Antibody variants against a DNA packaging protein

Target, DNA packaging protein: MSVTTEDLKRALRISHNEDDAMLSAYLLTAKQFVISAVDQTLTDENFGDDPRFDFAVSLLAQHWYINRGVDGATYVPDSVVSMIQQLRGVDYATGK

Starting Fv, numbered sequentially along each chain: VH: QITLKESGPTLVKPTQTLTLTCTVSGFSLTERRVHWIRQPPGKALEWLGVIYTKGYVSYNAAFMSRLTITKDNSKNQVVLTMNNMDPVDTATYYCARIAENGTELDYWGQGTLVTVSS VL: DIQMTQSPSSLSASVGDRVTITCKASQDILIFVAWYQQKPGKAPKLLIYDGSNRFTGVPDRFSGSGYGTDFTFTISSLQPEDIATYFCQQQSGFPYTFGQGTKLEIK

Computed backbone of the complex, before any changes:
């Protein structure tokens, strides 16, 4: 189950639509970041319904949204790094 | 108990094809990825590629036009084939295993020196 | 490709000294660096992974730290058996890349 913009808005307690395009961009970018950090040969399909992947993506997108006006926002939260470490331990079916 | 051992020719002429076999023991090739790495004399290690448990291979782009990695799970063997060898390919060649829950290379073979010379 | 720049290239120290070796990555690799010991004619031996985790059987005097692009490997009290070349490896993405090594000698 993939994280949606609406899931992100619920997590952030956002009740307006003014940032929807920005939230979608952060979500897409967070997904690509987590995939690349786990294994750059993978796609989101390789993770299936793994809740650790969805959690990492959601947390990272939230982090970037919350810190969007701050220059130091390149730091990746410890909880996201921990999820990436766990995902890296899984041998996803990438092979043919 | 966990071992990897590289075997194959130690001398290859320019343009010839190198074939090296990594024989593993103490673990199954269905459980762990195996990587190939080489070290030219006096130089840094160079990663060549990895074969995944289900047979997918990721190659270093610098070598992928002439590099093939295959395996036979029942024989506990991973095979490296490198075409069109050149004197610059002279190196010690290693196979190494990935850690169970990580991306580090926890056990390495002893290595085999391959010299490419006329 | 991610470049790993290691310094110093060589180092001479006395038994009991604290030794520090650094690696700089050309891009952010989070915590994903490993450190290896290699003695002449031998395969590399894993010491540290994921930046700071000691591999099984590695003595407490070996440690690692760092985040992002700047990483440090430390031997807290140098022992005679620590004569070797030490190098870092980024575990972040393919191709895996390695520092050029630091040759450590006892004076």
């Amino acid at each position: 189950m993939s994280v949606t913009t609406e899931d992100l808005k619920r997590a952030l307690r956002i009740s307006h639509n003014e940032d929807d395009a920005m939230l979608s961009a952060y979500l897409l970018t967070a997904k690509q970041f987590v995939i690349s950090a786990v294994d750059q040969t993978l796609t989101d399909e390789n993770f299936g319904d793994d809740p650790r992947f969805d959690f990492a993506v959601s947390l990272l997108a939230q982090h970037w949204y919350i810190n969007r006006g701050v220059d130091g926002a390149t730091y990746v939260p410890d909880s996201v790094v921990s999820m990436i470490q766990q995902l890296r331990g899984v041998d996803y079916a990438t092979g043919k | 108990q966990i071992t990897l051992k590289e075997s194959g020719p130690t001398l290859v002429k320019p343009t010839q094809t190198l074939t090296l076999t990594c024989t593993v023991s103490g673990f199954s090739l269905t459980e762990r990825r195996v990587h190939w790495i080489r070290q030219p004399p006096g130089k840094a290690l160079e990663w060549l590629g990895v074969i995944y448990t289900k047979g997918y291979v990721s190659y270093n782009a610098a070598f992928m036009s002439r590099l093939t990695i295959t395996k036979d799970n029942s024989k506990n063997q991973v095979v490296l084939t490198m075409n069109n060898m050149d004197p610059v390919d002279t190196a010690t060649y290693y196979c190494a295993r990935i850690a169970e829950n990580g991306t580090e290379l926890d056990y390495w073979g002893q290595g085999t020196l391959v010299t490419v010379s006329s | 490709d991610i470049q790993m720049t290691q310094s110093p290239s060589s180092l001479s120290a006395s038994v009991g000294d604290r030794v520090t070796i650094t690696c700089k990555a050309s891009q952010d690799i989070l915590i994903f660096v490993a450190w290896y010991q290699q003695k002449p004619g031998k395969a590399p031996k894993l010491l540290i992974y994921d930046g700071s985790n000691r591999f099984t059987g590695v003595p407490d005097r070996f440690s690692g730290s760092g985040y992002g692009t700047d990483f440090t490997f430390t031997i807290s009290s140098l022992q005679p058996e620590d004569i070797a070349t030490y190098f870092c490896q980024q575990q972040s993405g393919f191709p895996y890349t390695f520092g050029q090594g630091t040759k450590l000698e006892i004076k």

All structures and binding effects described here are model predictions, not experimental findings.

(1) Heavy R33K, heavy G55I and light S92T are combined. Heavy R33 salt-bridges target D91, heavy G55 grazes target K96, and the light S92 backbone hydrogen-bonds to target R88. The variant scores below the start, which remains the working design. No reliable pose emerges; lysine keeps the charge but may lack arginine's hydrogen-bonding geometry.

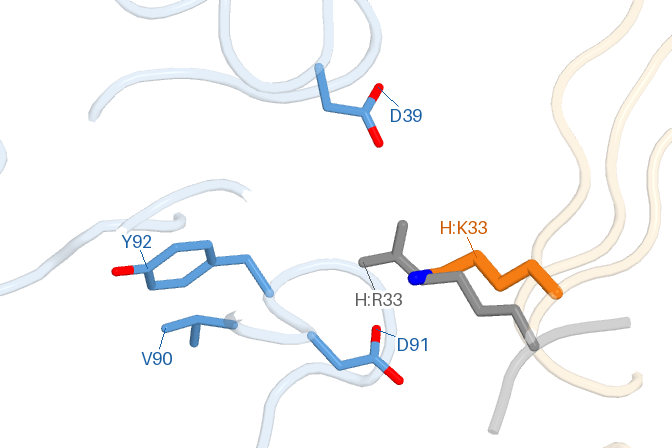
Heavy R33K near target V90 and D91, with the old side chain gray, the new orange and the target blue. In every panel, a dashed line is a polar contact in that particular model; only those that persist from model to model count as bonds in the text.

(2) Heavy G102R and light D28N and I31L replace a glycine skirting target R88 and G89, an aspartate without steady contacts, and an isoleucine against target V81 and Q85. Predicted binding is weaker. The new contacts are uncertain, though the added arginine could repel target R88.

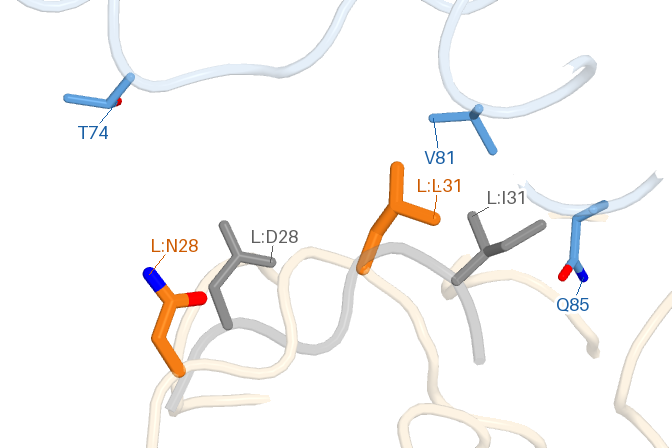
Light I31L and D28N with target T74, V81 and Q85.

(3) Light F32L and F94G remove two rings. Light F32 rests against target I84, Q85 and R88, while light F94 hydrogen-bonds through its backbone to target Q40. The pair is predicted to be damaging. The model cannot place it confidently, perhaps because aromatic packing is lost.

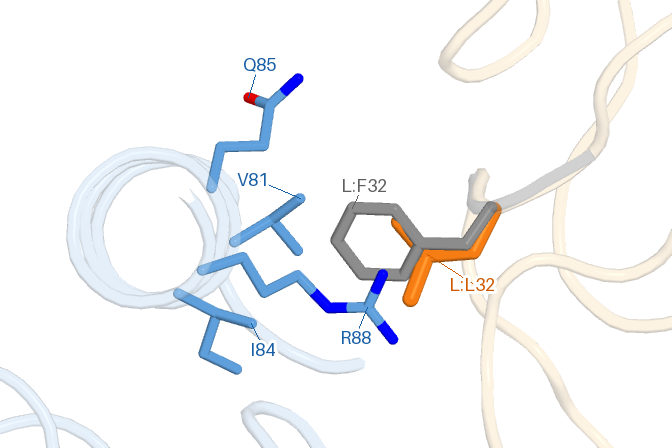
Light F32L, overlaid on the working design's pose, with target I84, Q85 and R88.

(4) Heavy Y56D changes a tyrosine lying against target T41, and light F32I changes the ring on target I84, Q85 and R88. By the model, binding is less likely. The pose is unresolved; both smaller side chains may cover the target poorly.

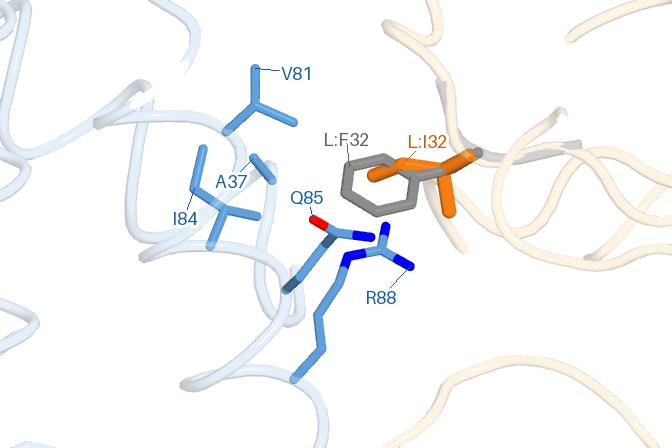
Light F32I, superimposed on the working design's pose, with target I84, Q85 and R88.

(5) Heavy E31D and Y56K accompany light I31N and F94Y. Heavy E31 has no steady partner; the others meet target T41, V81/Q85 and Q40, respectively. This variant scores below the working design. Its placement is uncertain, but polar asparagine may suit target V81 poorly.

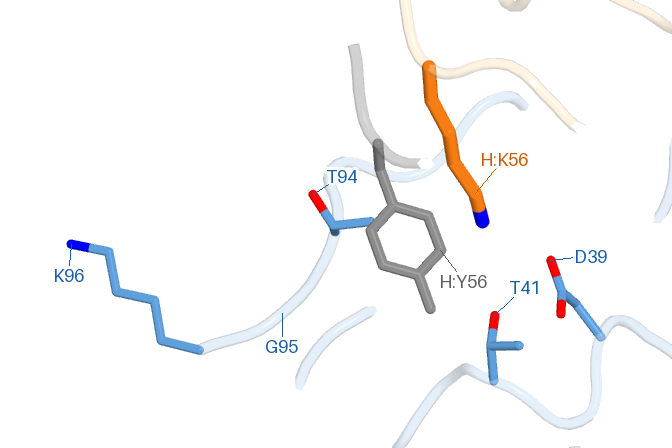
Heavy Y56K with target T41 and K96.

(6) Heavy R33H, Y52S and K54V and light S92R alter residues contacting target V90/D91, D39, A93 and R88, respectively. The set is predicted to be harmful. No dependable structure results, although losing partners for both target aspartates is a plausible cause.

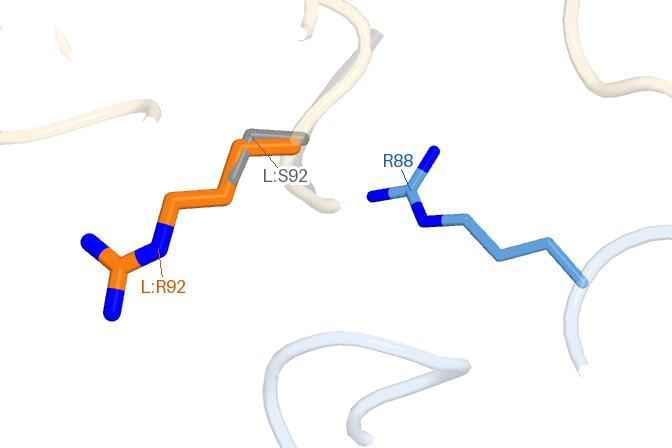
Light S92R, overlaid on the working design's pose, with target R88.

(7) Heavy G55E affects a glycine brushing target K96, and light F94L a residue whose backbone bonds to target Q40. The variant is predicted to bind more weakly. With no trustworthy pose, the cause is unclear; the heavy loop may need glycine's flexibility.

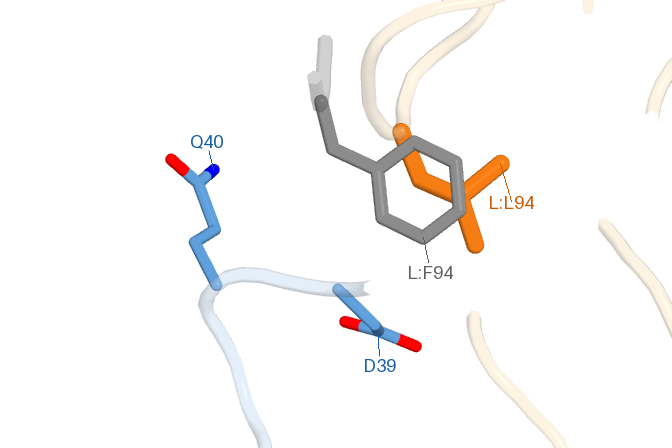
Light F94L with target D39 and Q40.

(8) Heavy R33H changes the salt-bridge partner of target D91, while light F32W and Q91E change two residues touching target R88. The model rates binding less likely. The geometry is unsettled, but short, mostly neutral histidine probably cannot maintain the bridge.

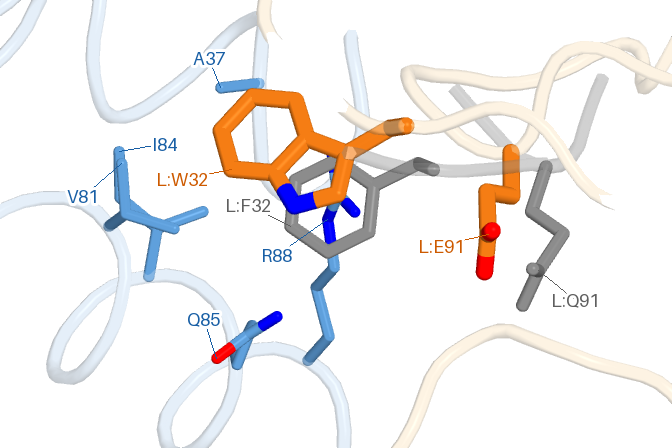
Light F32W and Q91E with target I84, Q85 and R88.

(9) Heavy R33Y, heavy S58E and light L30N replace residues that respectively bond to target V90/D91, graze target T41 and lean on target V76. Together they are predicted to be damaging. Contacts cannot be assigned; lost charge pairing and nonpolar packing could both contribute.

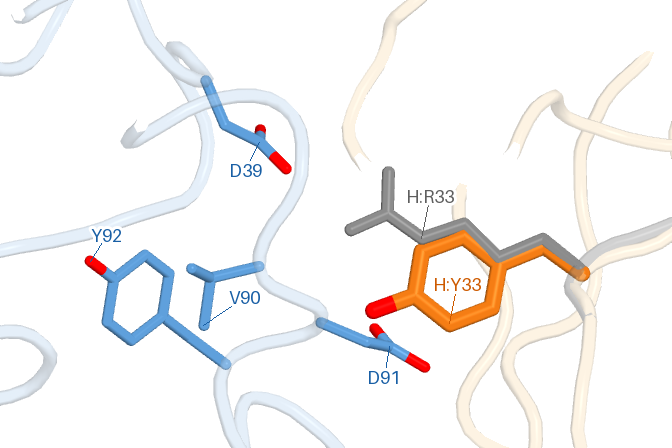
Heavy R33Y, placed on the working design's pose, with target V90 and D91.

(10) Heavy E31D joins light L30I, Q91D and S92W. Heavy E31 lacks steady contacts, light L30 touches target V76, and the light Q91 and S92 backbones bond to target R88. The variant scores far above the start and becomes the working design. Light D91 adds a salt bridge to target R88, light I30 reaches target F33 as well as V76, and light W92 covers target F33 and A37. Heavy D31 still has no steady partner. Pairing the target arginine with a carboxylate plausibly helps, but no mutation is tested alone.

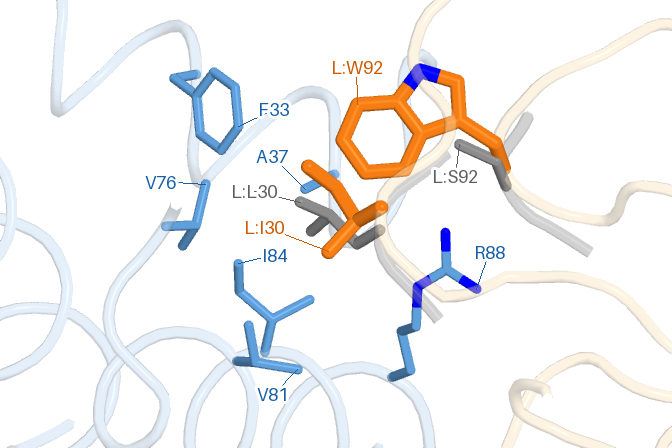
Light S92W and L30I with target F33, A37, V76 and R88.

(11) Heavy Y52F and light D50S alter hydrogen-bond partners of target D39 and Q85, respectively, and heavy G102M adds a side chain beside target R88 and G89. Predicted binding is much weaker. No convincing pose forms, possibly reflecting lost hydrogen bonds or crowding by methionine.

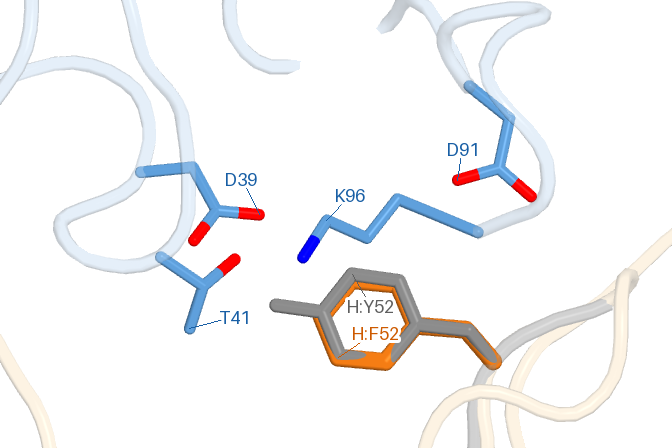
Heavy Y52F, overlaid on the working design's pose, with target D39 and K96.

(12) Light G93N and F94W enlarge adjacent residues, the first grazing target Q40 and the second lying against target Q40 and T41. The pair is predicted to be very harmful. Its contacts are uncertain; this loop may have little room for extra bulk.

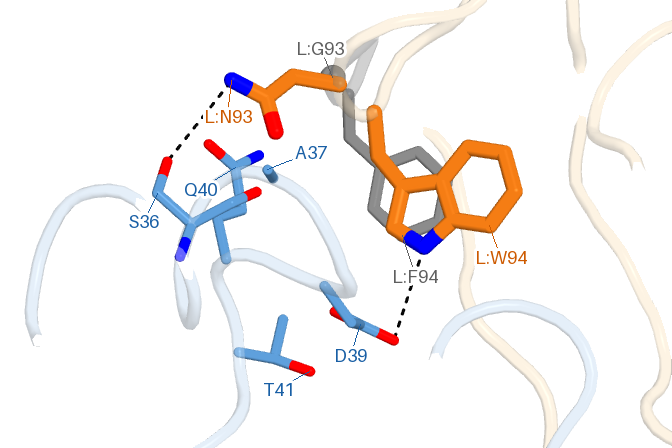
Light F94W and G93N with target Q40 and T41.

(13) Heavy S58V changes a residue brushing target T41, and light W92S removes the indole from target F33 and A37. The variant is predicted to bind more tightly, and both mutations are carried forward. Heavy V58 still only brushes target T41, light S92 merely skims target S36 and R88, and light I30 loses its packing against target V76. These contacts do not explain the gain, but tryptophan appears dispensable here.

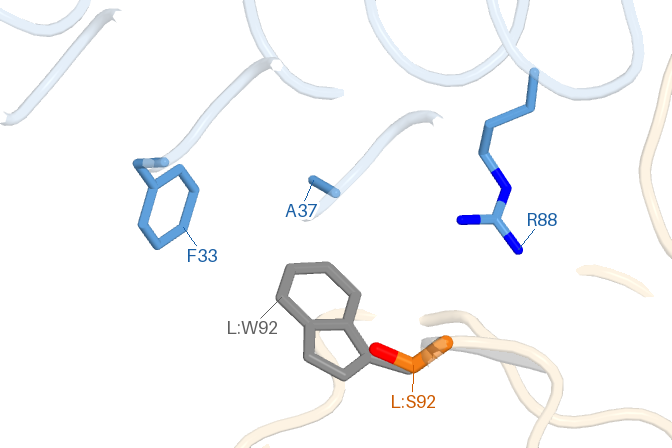
Light W92S with target F33, A37 and R88.

(14) Heavy R33S and light D91A remove two charges: the arginine now bridges target D39 and D91, and the aspartate bridges target R88. By the model, binding is far less likely. No reliable complex is obtained, consistent with at least one of these charged residues anchoring the antibody.

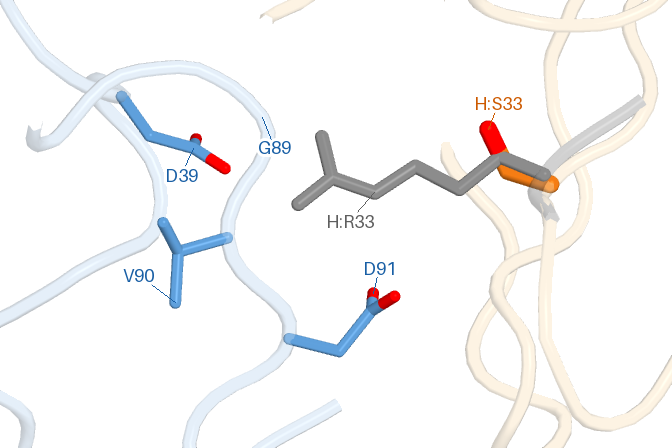
Heavy R33S, superimposed on the working design's pose, with target D39 and D91.

(15) Heavy G102R enlarges the glycine near target R88 and G89, while light F32G strips the ring from target I84, Q85 and R88. The result scores far below the working design. Its pose is undetermined; crowding at one site and a cavity at the other are both plausible.

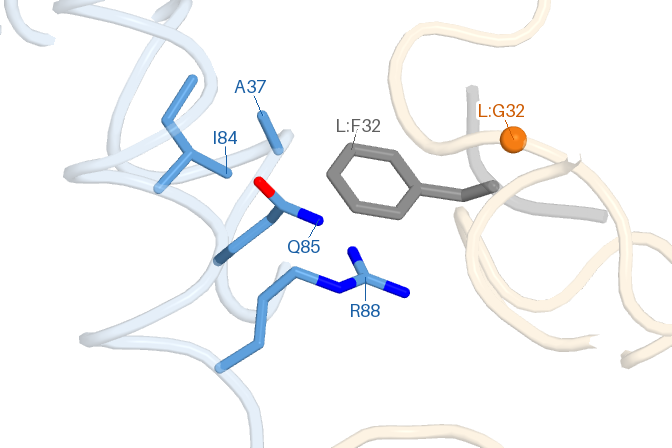
Light F32G, placed on the working design's pose, with target I84, Q85 and R88.

(16) Heavy Y56F, N101Q and T103V are combined. The tyrosine lies against target T41 and K96, the asparagine grazes target Q85 and R88, and the threonine hydrogen-bonds to target R88. The set is predicted to be advantageous and joins the working design. Heavy F56 keeps both contacts, heavy Q101 skims target Q86, and heavy V103 packs against target R88 without the hydrogen bond. Heavy G102 gains a backbone-to-backbone bond with target R88, and heavy K54 gains packing against target G95. Both hydroxyls seem expendable, perhaps because packing matters more at these sites, though individual effects are not separated.

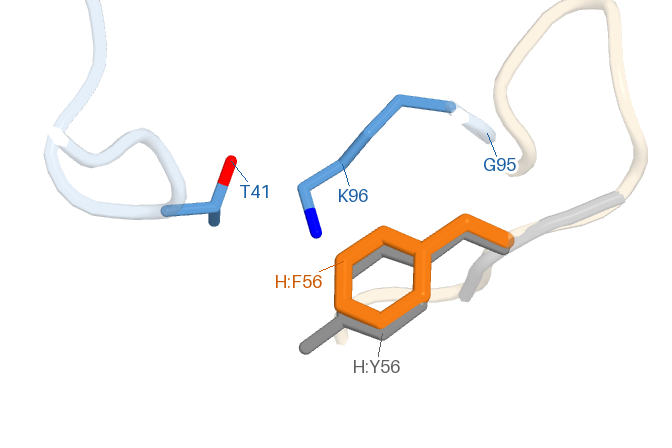
Heavy Y56F with target T41, G95 and K96.

(17) Heavy Y52R and F56Y accompany light F32L and S92A. The heavy rings contact target D39/K96 and T41/K96, light F32 covers target I84, Q85 and R88, and light S92 skims target S36 and R88. Much weaker binding is predicted. The arrangement is uncertain; arginine could repel target K96, and leucine may underfill the phenylalanine site.

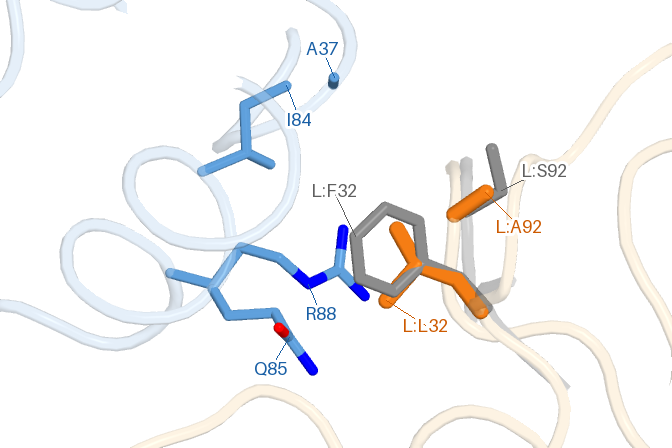
Light F32L and S92A, overlaid on the working design's pose, with target I84, Q85 and R88.

(18) Heavy F56Y and V103T restore hydroxyls beside target T41/K96 and R88, and light F94G removes the ring against target Q40 and T41. The combination is predicted to be strongly damaging. Heavy T103 regains its hydrogen bond, but heavy Y56 packs only against target K96 and light G94 scarcely reaches target Q40. Heavy R33 loses target G89 and V90, and heavy Y52 loses target K96, while heavy V58 and light G93 engage target T41 and Q40. The interface may shift without the ring, although the reversions could also contribute.

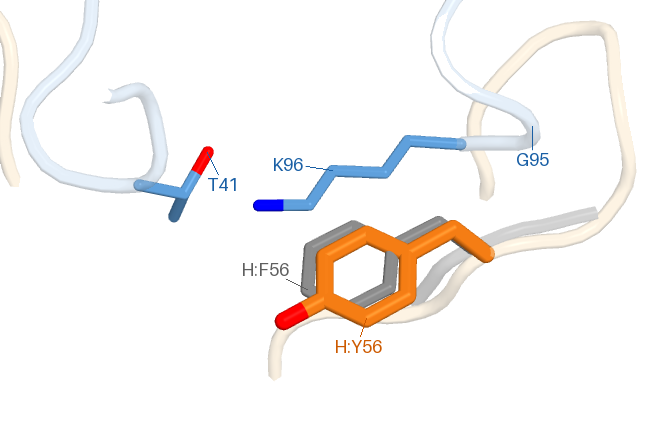
Heavy F56Y with target T41, G95 and K96.

Variant 16 is the best overall, with a confidently modelled interface, and scores far above the start. It carries heavy E31D, Y56F, S58V, N101Q and T103V and light L30I and Q91D.

Final design: VH: QITLKESGPTLVKPTQTLTLTCTVSGFSLTDRRVHWIRQPPGKALEWLGVIYTKGFVVYNAAFMSRLTITKDNSKNQVVLTMNNMDPVDTATYYCARIAEQGVELDYWGQGTLVTVSS VL: DIQMTQSPSSLSASVGDRVTITCKASQDIIIFVAWYQQKPGKAPKLLIYDGSNRFTGVPDRFSGSGYGTDFTFTISSLQPEDIATYFCQQDSGFPYTFGQGTKLEIK

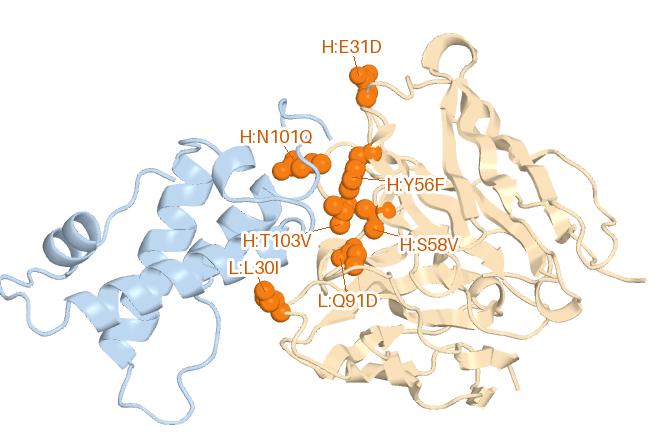
The final complex, with the target pale blue, the binder pale orange and side chains differing from the start as orange spheres.

The predictions favor complementary charges at two sites: heavy R33 against target D39 and D91, and light D91 against target R88. Hydrogen-bonding side chains support them, with heavy Y52, heavy T53 and light D50 meeting target D39, D91 and Q85, respectively. The target's helical surface takes nonpolar partners: light I30 and I31 around target F33, V81 and Q85, and light F32 and heavy V103 beside target R88. Its loops take rings, with light F94, heavy F56 and light Y67 against target Q40/T41, T41/K96 and Y75.

The predictions disfavor replacing heavy R33, heavy Y52, light F32 or light F94, even conservatively, putting a charge at heavy position 56, or enlarging heavy G55, heavy G102 or light G93. Because every variant combines mutations, these preferences for single positions remain inferences.